# Tuning an antibody against a bacterial multi-ubiquitin domain-containing protein

The target is a bacterial multi-ubiquitin domain-containing protein, or possibly one domain of it: MAKDIITYFVDGEEQTTEEHKLTVAQILENAGFTPATDYILTRQNGHHDFTDYNQEVPLRNGEKFTTRFIGVTPTSWVK

The starting antibody Fv: VH: QVQLQQPGAELVKPGASVKLSCKASGYITDGTLIHWVKQRPGHGLEWIGEINLSNGITNYNEKIQKKATLTADKSSSTAFMQLSSLTSEDSAVYYCARDLGQDYFDVWGAGTTVTVSS VL: DILLTQSPAILSVSPGERVSFSCRASQSVSIFLHWYQQRTNGSPRLLIKYADELASGIPSRFSGSGSGTDFTLSINSVESEDIANYYCQQSYDYPWTFGSGTKLEIK

In silico complex, binder last:
Amino acid sequence: MAKDIITYFVDGEEQTTEEHKLTVAQILENAGFTPATDYILTRQNGHHDFTDYNQEVPLRNGEKFTTRFIGVTPTSWVK
Amino acid sequence: QVQLQQPGAELVKPGASVKLSCKASGYITDGTLIHWVKQRPGHGLEWIGEINLSNGITNYNEKIQKKATLTADKSSSTAFMQLSSLTSEDSAVYYCARDLGQDYFDVWGAGTTVTVSS
Amino acid sequence: DILLTQSPAILSVSPGERVSFSCRASQSVSIFLHWYQQRTNGSPRLLIKYADELASGIPSRFSGSGSGTDFTLSINSVESEDIANYYCQQSYDYPWTFGSGTKLEIK
Repeated sequence: MAKDIITYFVDGEEQTTEEHKLTVAQILENAGFTPATDYILTRQNGHHDFTDYNQEVPLRNGEKFTTRFIGVTPTSWVK
Repeated sequence: QVQLQQPGAELVKPGASVKLSCKASGYITDGTLIHWVKQRPGHGLEWIGEINLSNGITNYNEKIQKKATLTADKSSSTAFMQLSSLTSEDSAVYYCARDLGQDYFDVWGAGTTVTVSS
Repeated sequence: DILLTQSPAILSVSPGERVSFSCRASQSVSIFLHWYQQRTNGSPRLLIKYADELASGIPSRFSGSGSGTDFTLSINSVESEDIANYYCQQSYDYPWTFGSGTKLEIK
């Protein structure tokens, strides 16, 4: 009873948790998308874009997310 | 504050169609879902479906989908539900409700009473 | 479809008493069970989200408990303004469903 494992996917990569909810930031960073604010998380069911990184997102087994990069690509410059 | 504005009543004839509106005002996100819920006297609450206000993607209760069509107008933050081929069993109060992607209804409209009479 | 069975259909209590509402799901809904209050001629209002979390603006006399299939809404000291119908709702699986409701009456 205490150790239900929830499996979900971010960009097709398997993630696991014991938590019924994680924040948007946690979902992104646990999947290696850092800083979370460089990405938009989308839940495929309903095609729901999450823009509040502190919002808790409910997790069900088999939940599928995708990411989109919105950060700034560094450029080099000459003094 | 967030409000969902619905017209109070619609009187329609059997076999006709009606289009119900739900205008959201206040805090709206790209992830805002509008759900529709039917309440008949003595029959409790029935979930009809949901629509994303920003992109128009829908998800229907399979047994209700043939009756209802959900649409959205992003520019006015308004969701619509069209009910077709109305019968007396469609007489009910129809609520819209807000879901910010957390899968519960935190704001409800006041409901539209639809009366289908010969 | 996940059936939510609420019991009893009617609760009749005196002001100040503790009251509990039961909701039983036909299969596990994990913690994705929410409670709403609907006063006569009113629209539903969220009371409890995720089985046990009090919604914003809801008095602390309301509480929720349970997970899986058995859920309880409680009012620890009933007030006259609590006269209403109470509904549970699951969002674990589509289609989302509501219980049949429990009416609270104050003697």

Every structure and binding outcome here comes from prediction, not measurement.

## The heavy-chain loops and the target's arginines

Step 1 is H:D103N, in CDR-H3. (H: and L: mark the antibody's sequentially numbered chains; target residues have no prefix.) The aspartate forms salt bridges with R43 and R60 and rests against P58. The substitution seems to hurt predicted binding badly, and no reliable pose emerges. Asparagine is similar in size but neutral, so the charge is probably what counts. The starting design remains the parent, the best so far, on which each step builds.

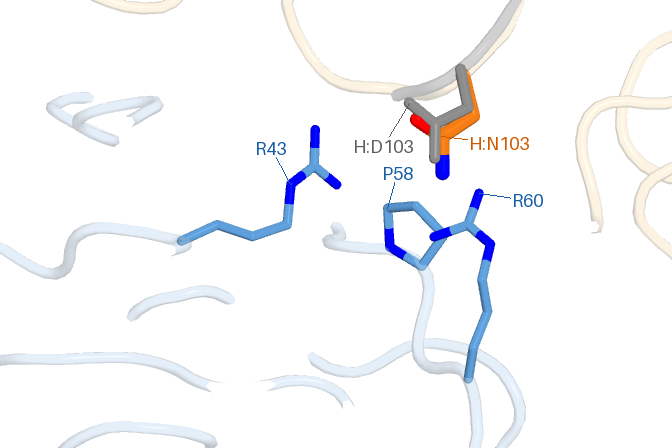
H:D103N laid onto the parent's pose near R43, P58 and R60, with the old side chain gray, the new one orange and target residues blue. In every panel, a dashed line is a polar contact in that particular model; the text follows the consensus of the predictions, so the two can differ.

Step 2 pairs H:G31S with L:S91N, whose original backbones hydrogen-bond to H48 and R60, respectively. Against the parent, the variant ties on predicted affinity and is dropped. H:S31 touches H48 and bonds to the D49 backbone, while CDR-H3 loses some contacts. L:N91 keeps the R60 bond, probably because it needs only the main chain.

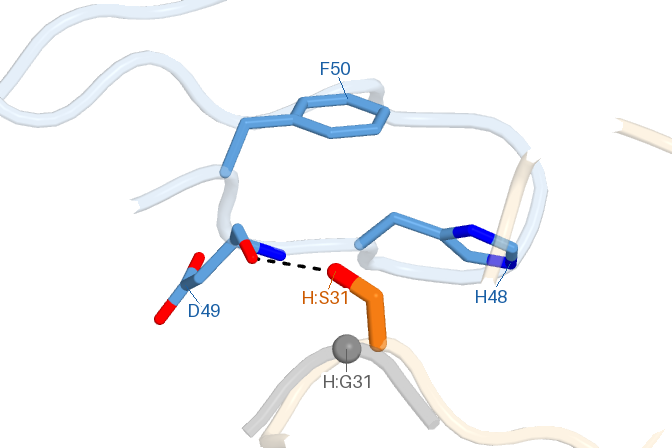
H:G31S beside H48, D49 and F50.

Step 3, H:G101S, replaces a glycine whose backbone bonds to R43. My guess from the prediction is that binding is unchanged, so glycine stays. Serine gives up that bond and leans on H48, perhaps an even trade.

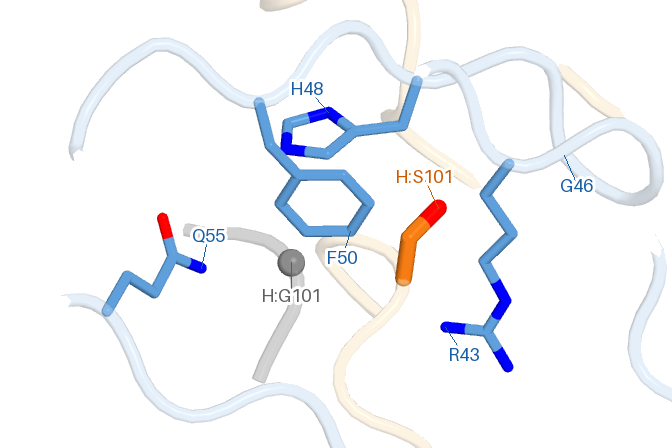
H:G101S among R43, G46, H48, F50 and Q55.

## Around K21 and P58

Step 4 combines H:L33A and L:Y50R. The leucine grazes H48, and the tyrosine lies against K21. The pair seems to hurt modelled binding severely and is discarded. There is no dependable pose to inspect. Arginine may repel K21, but shrinking the leucine could also be responsible.

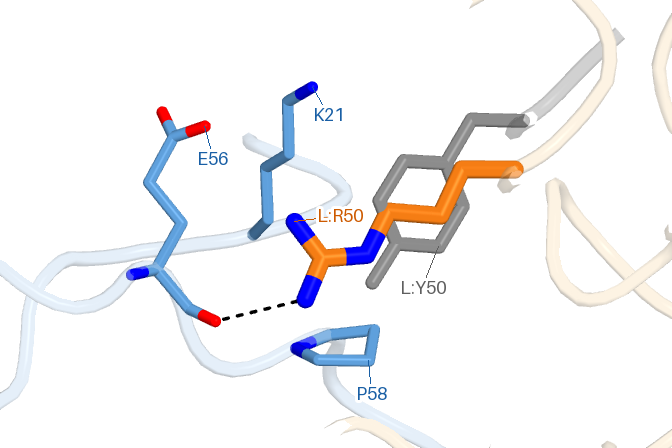
L:Y50R near K21, E56 and P58.

Step 5 makes H:Q102D and L:F32L. The glutamine touches Q55 and bonds to the E56 backbone, while the phenylalanine covers P58, L59 and R60. This variant wins on predicted affinity by a wide margin and becomes the parent. H:D102 only skims the target, L:L32 retains P58 and R60, and L:Y50 gains P58. These contacts don't explain so large a gain, and neither substitution can claim it alone.

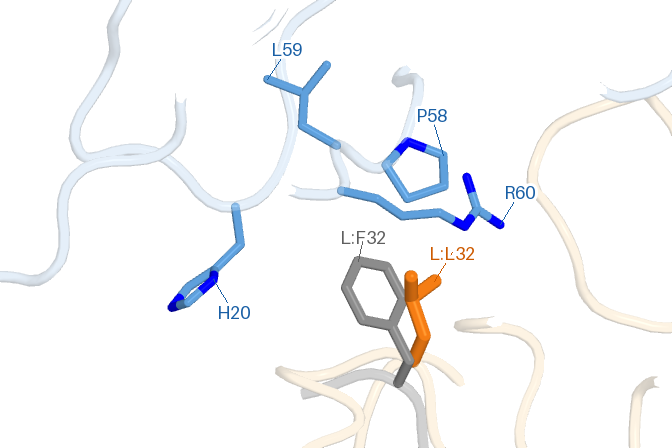
L:F32L beside H20, P58, L59 and R60.

Step 6 joins H:I57L to the reversal L:L32F. The isoleucine sits on H47, and the light-chain leucine on P58 and R60. I expect the pair to weaken binding, so the parent stands. H:L57 still meets H47 and L:F32 regains L59, but H:G101 loses its R43 bond. Together with step 5, this hints that leucine fits L:32 better, without isolating it.

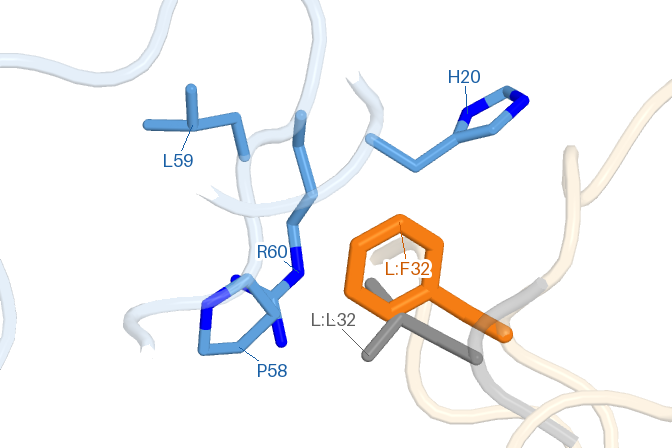
L:L32F beside H20, P58, L59 and R60.

Step 7 tries H:D102T and L:A51T. The aspartate brushes Q55, E56 and P58, and the alanine has no lasting contact. The pair seems not to matter for predicted binding and is left behind. H:T102 settles against Q55 while L:T51 stays unengaged, suggesting that H:102 can do without a charge.

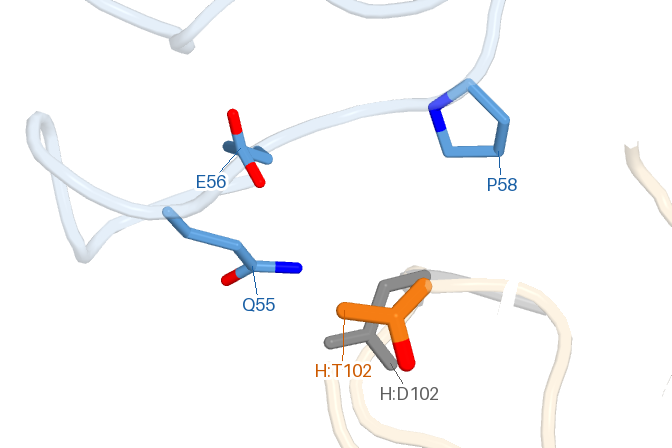
H:D102T near Q55, E56 and P58.

Step 8 brings L:L32D and L:Y92F. The leucine contacts P58 and R60, and the tyrosine lies along R60, also bonding to it through its backbone. Against the parent, the variant loses heavily on computed affinity. No trustworthy pose results, though burying a carboxylate against the nonpolar P58 ring is a plausible cost.

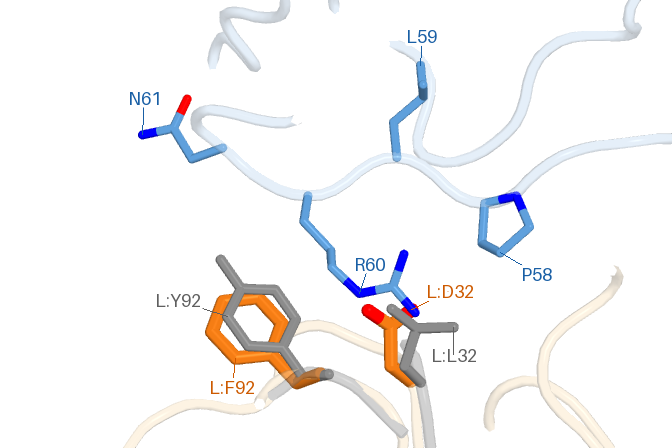
L:L32D and L:Y92F laid onto the parent's pose near P58, L59, R60 and N61.

## The light-chain loops from H20 to R60

Step 9 is L:I31F, where isoleucine touches H20 and K21. My reading of the prediction is that it strengthens binding, and it is carried forward. The ring keeps both contacts and reaches P58, probably filling the surface better. Elsewhere, L:E53 no longer sits near the like-charged E56, and some hydrogen bonds come and go.

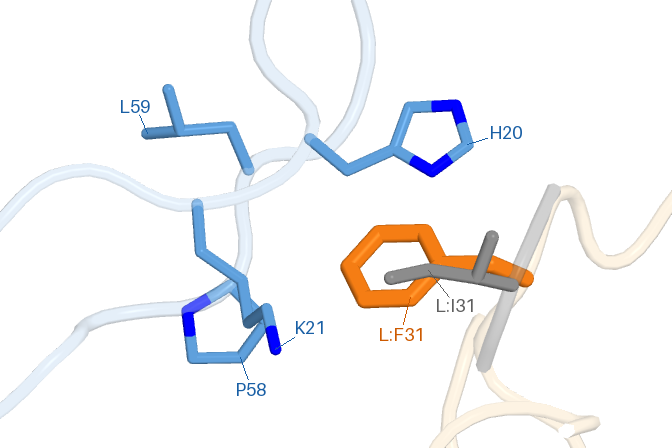
L:I31F with H20, K21, P58 and L59.

Step 10, L:F31V, swaps the ring spanning H20, K21 and P58 for a small branched side chain. It seems to hurt predicted binding, so phenylalanine stays. Valine reaches only H20, which suggests that this position rewards reach as well as hydrophobicity.

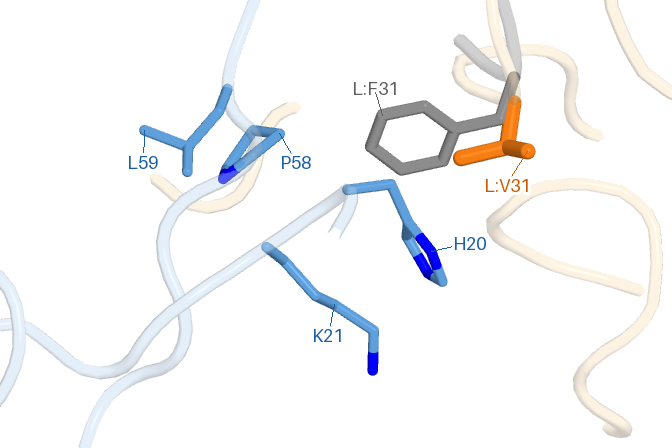
L:F31V with H20, K21, P58 and L59.

Step 11 replaces the same ring with L:F31V and adds H:L100D, where the leucine's backbone bonds to Q55. Against the parent, the variant loses on modelled affinity. H:D100 preserves that bond, and valine again meets only H20. Since valine alone already costs something, the aspartate may contribute little.

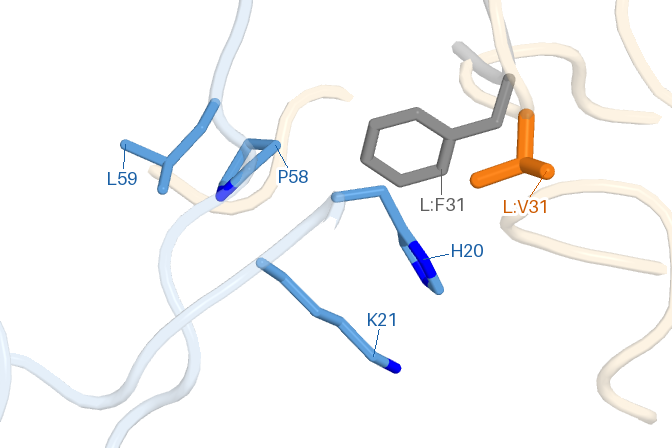
L:F31V in the double variant, near H20, K21, P58 and L59.

Step 12 couples H:D99E with L:Y92F. The aspartate grazes H48, while the tyrosine holds R60 through packing and a backbone bond. I expect weaker binding, and neither is kept. H:E99 finds no stable partner, and L:F92 hardly reaches R60. The looser hold on that arginine is a likely cause, though the two effects can't be separated.

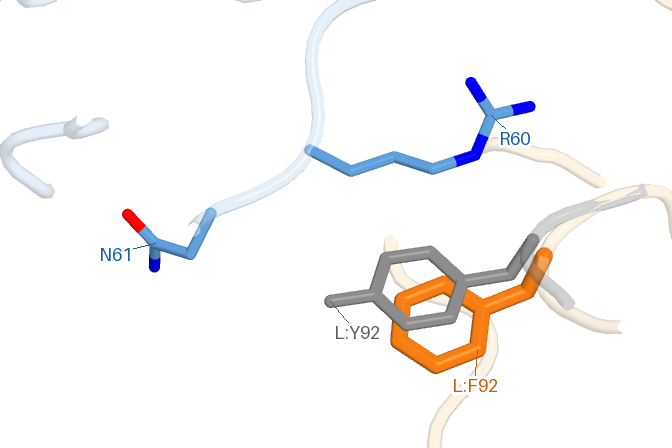
L:Y92F beside R60 and N61.

## The heavy chain around G46, H47 and H48

Step 13 is H:I57Y, in CDR-H2, where isoleucine rests on H47. It seems to help predicted binding and joins the parent. Tyrosine covers both G46 and H47, H:L33 shifts from H48 to G46, and H:N52 gains a bond to the G46 backbone. Glycine leaves its backbone accessible, which probably suits a flat ring.

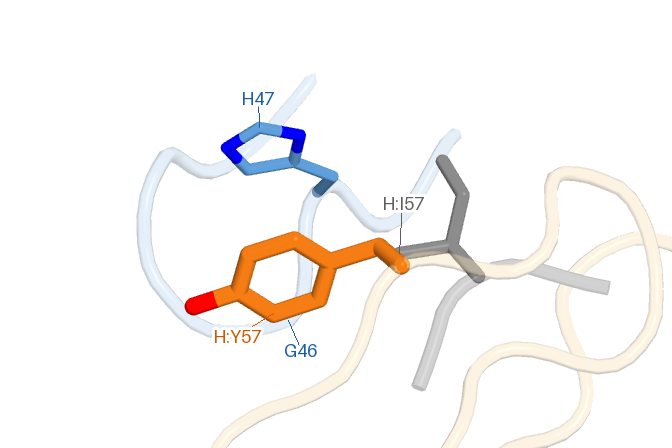
H:I57Y beside G46 and H47.

Step 14, H:N52A, removes an amide that bonds to the backbones of G46 and H47. Against the parent, the variant loses by a long way on predicted affinity. Alanine makes no lasting contact, and H:L33, H:N55 and H:L100 lose contacts with G46, H47 and H48, respectively. The asparagine likely holds this stretch in position for its neighbors.

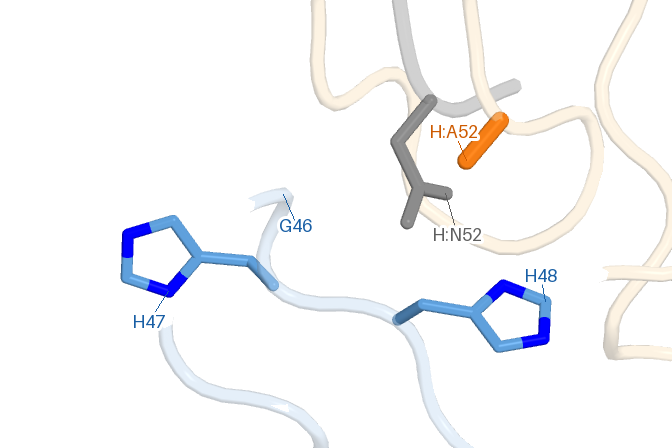
H:N52A near G46, H47 and H48.

Step 15 changes the same backbone-binding asparagine with H:N52S and adds L:S30H, where serine skims H20. My guess from the modelling is that binding weakens, so the parent stands. L:H30 only brushes N61, and H:S52 makes neither backbone bond. Serine can donate a hydrogen bond but is probably too short here.

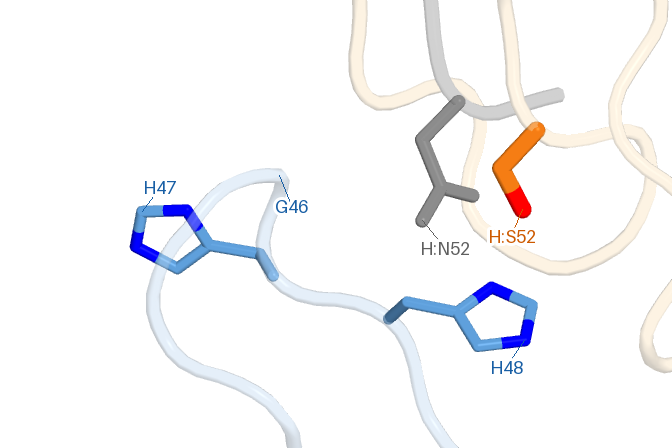
H:N52S near G46, H47 and H48.

Step 16 makes H:G31S and H:L33T. The glycine's backbone bonds to H48, and the leucine lies on G46. The pair seems to make no difference to computed binding and is not kept. H:S31 bonds backbone to backbone with D49 and touches F50, while H:T33 bonds to H48. Those gains may be offset by lost bonds from H:N52 to G46 and H:L100 to H48.

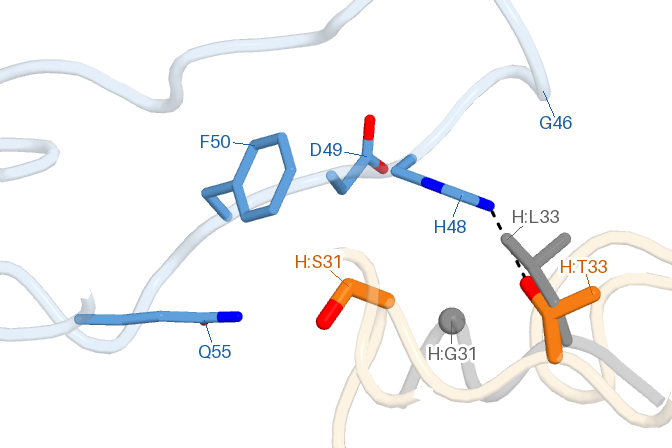
H:G31S and H:L33T among G46, H48, D49, F50 and Q55.

Step 17 introduces H:T32V and H:F105L, at positions with no steady hold on the target. The variant wins on predicted affinity, and both substitutions stay. H:V32 just grazes H48, H:L105 remains unengaged, and H:D102 gains a bond to Q55. The direct contacts explain little, so the benefit may come from how the loops settle.

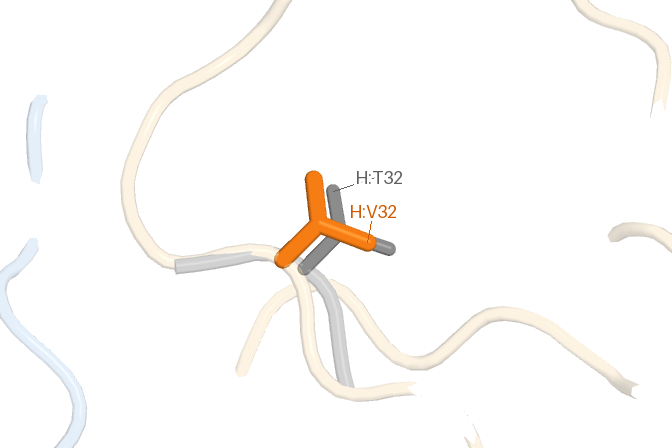
H:T32V, with no target residue close enough to draw.

## The whole interface

The best design carries H:T32V, H:I57Y, H:Q102D, H:F105L, L:I31F and L:F32L, and is predicted to bind far better than the start: VH: QVQLQQPGAELVKPGASVKLSCKASGYITDGVLIHWVKQRPGHGLEWIGEINLSNGYTNYNEKIQKKATLTADKSSSTAFMQLSSLTSEDSAVYYCARDLGDDYLDVWGAGTTVTVSS VL: DILLTQSPAILSVSPGERVSFSCRASQSVSFLLHWYQQRTNGSPRLLIKYADELASGIPSRFSGSGSGTDFTLSINSVESEDIANYYCQQSYDYPWTFGSGTKLEIK

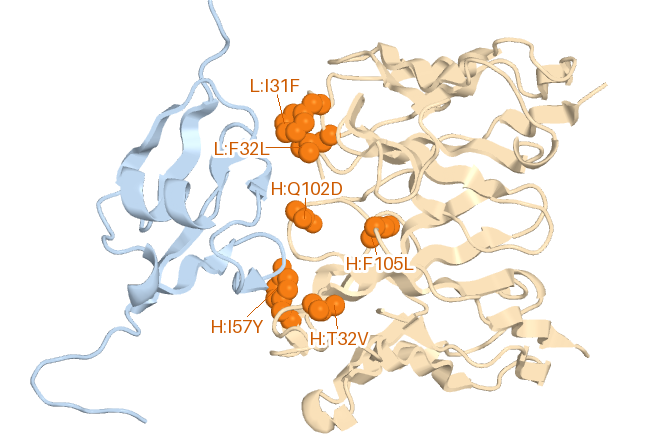
The final complex, with the target pale blue, the antibody pale orange and side chains that differ from the start as orange spheres.

The predictions favor a negative charge at H:103, bridging R43 and R60, and an asparagine at H:52, bonding to the G46 and H47 backbones. They also favor aromatic rings at H:57, over G46 and H47, and at L:31, across H20, K21 and P58. A single substitution supports each of these preferences.

Less certainly, because the evidence comes from pairs, they favor leucine at L:32 against P58, tyrosine at L:50 against K21 and P58, and tyrosine at L:92 along R60. H:31, H:101, H:102 and L:91 appear more forgiving.

For predicted binding to this target, avoid neutralizing H:D103 or shortening H:N52 or L:F31, and be wary of putting charges at L:32 or L:50, where uncharged side chains cover the surface around P58.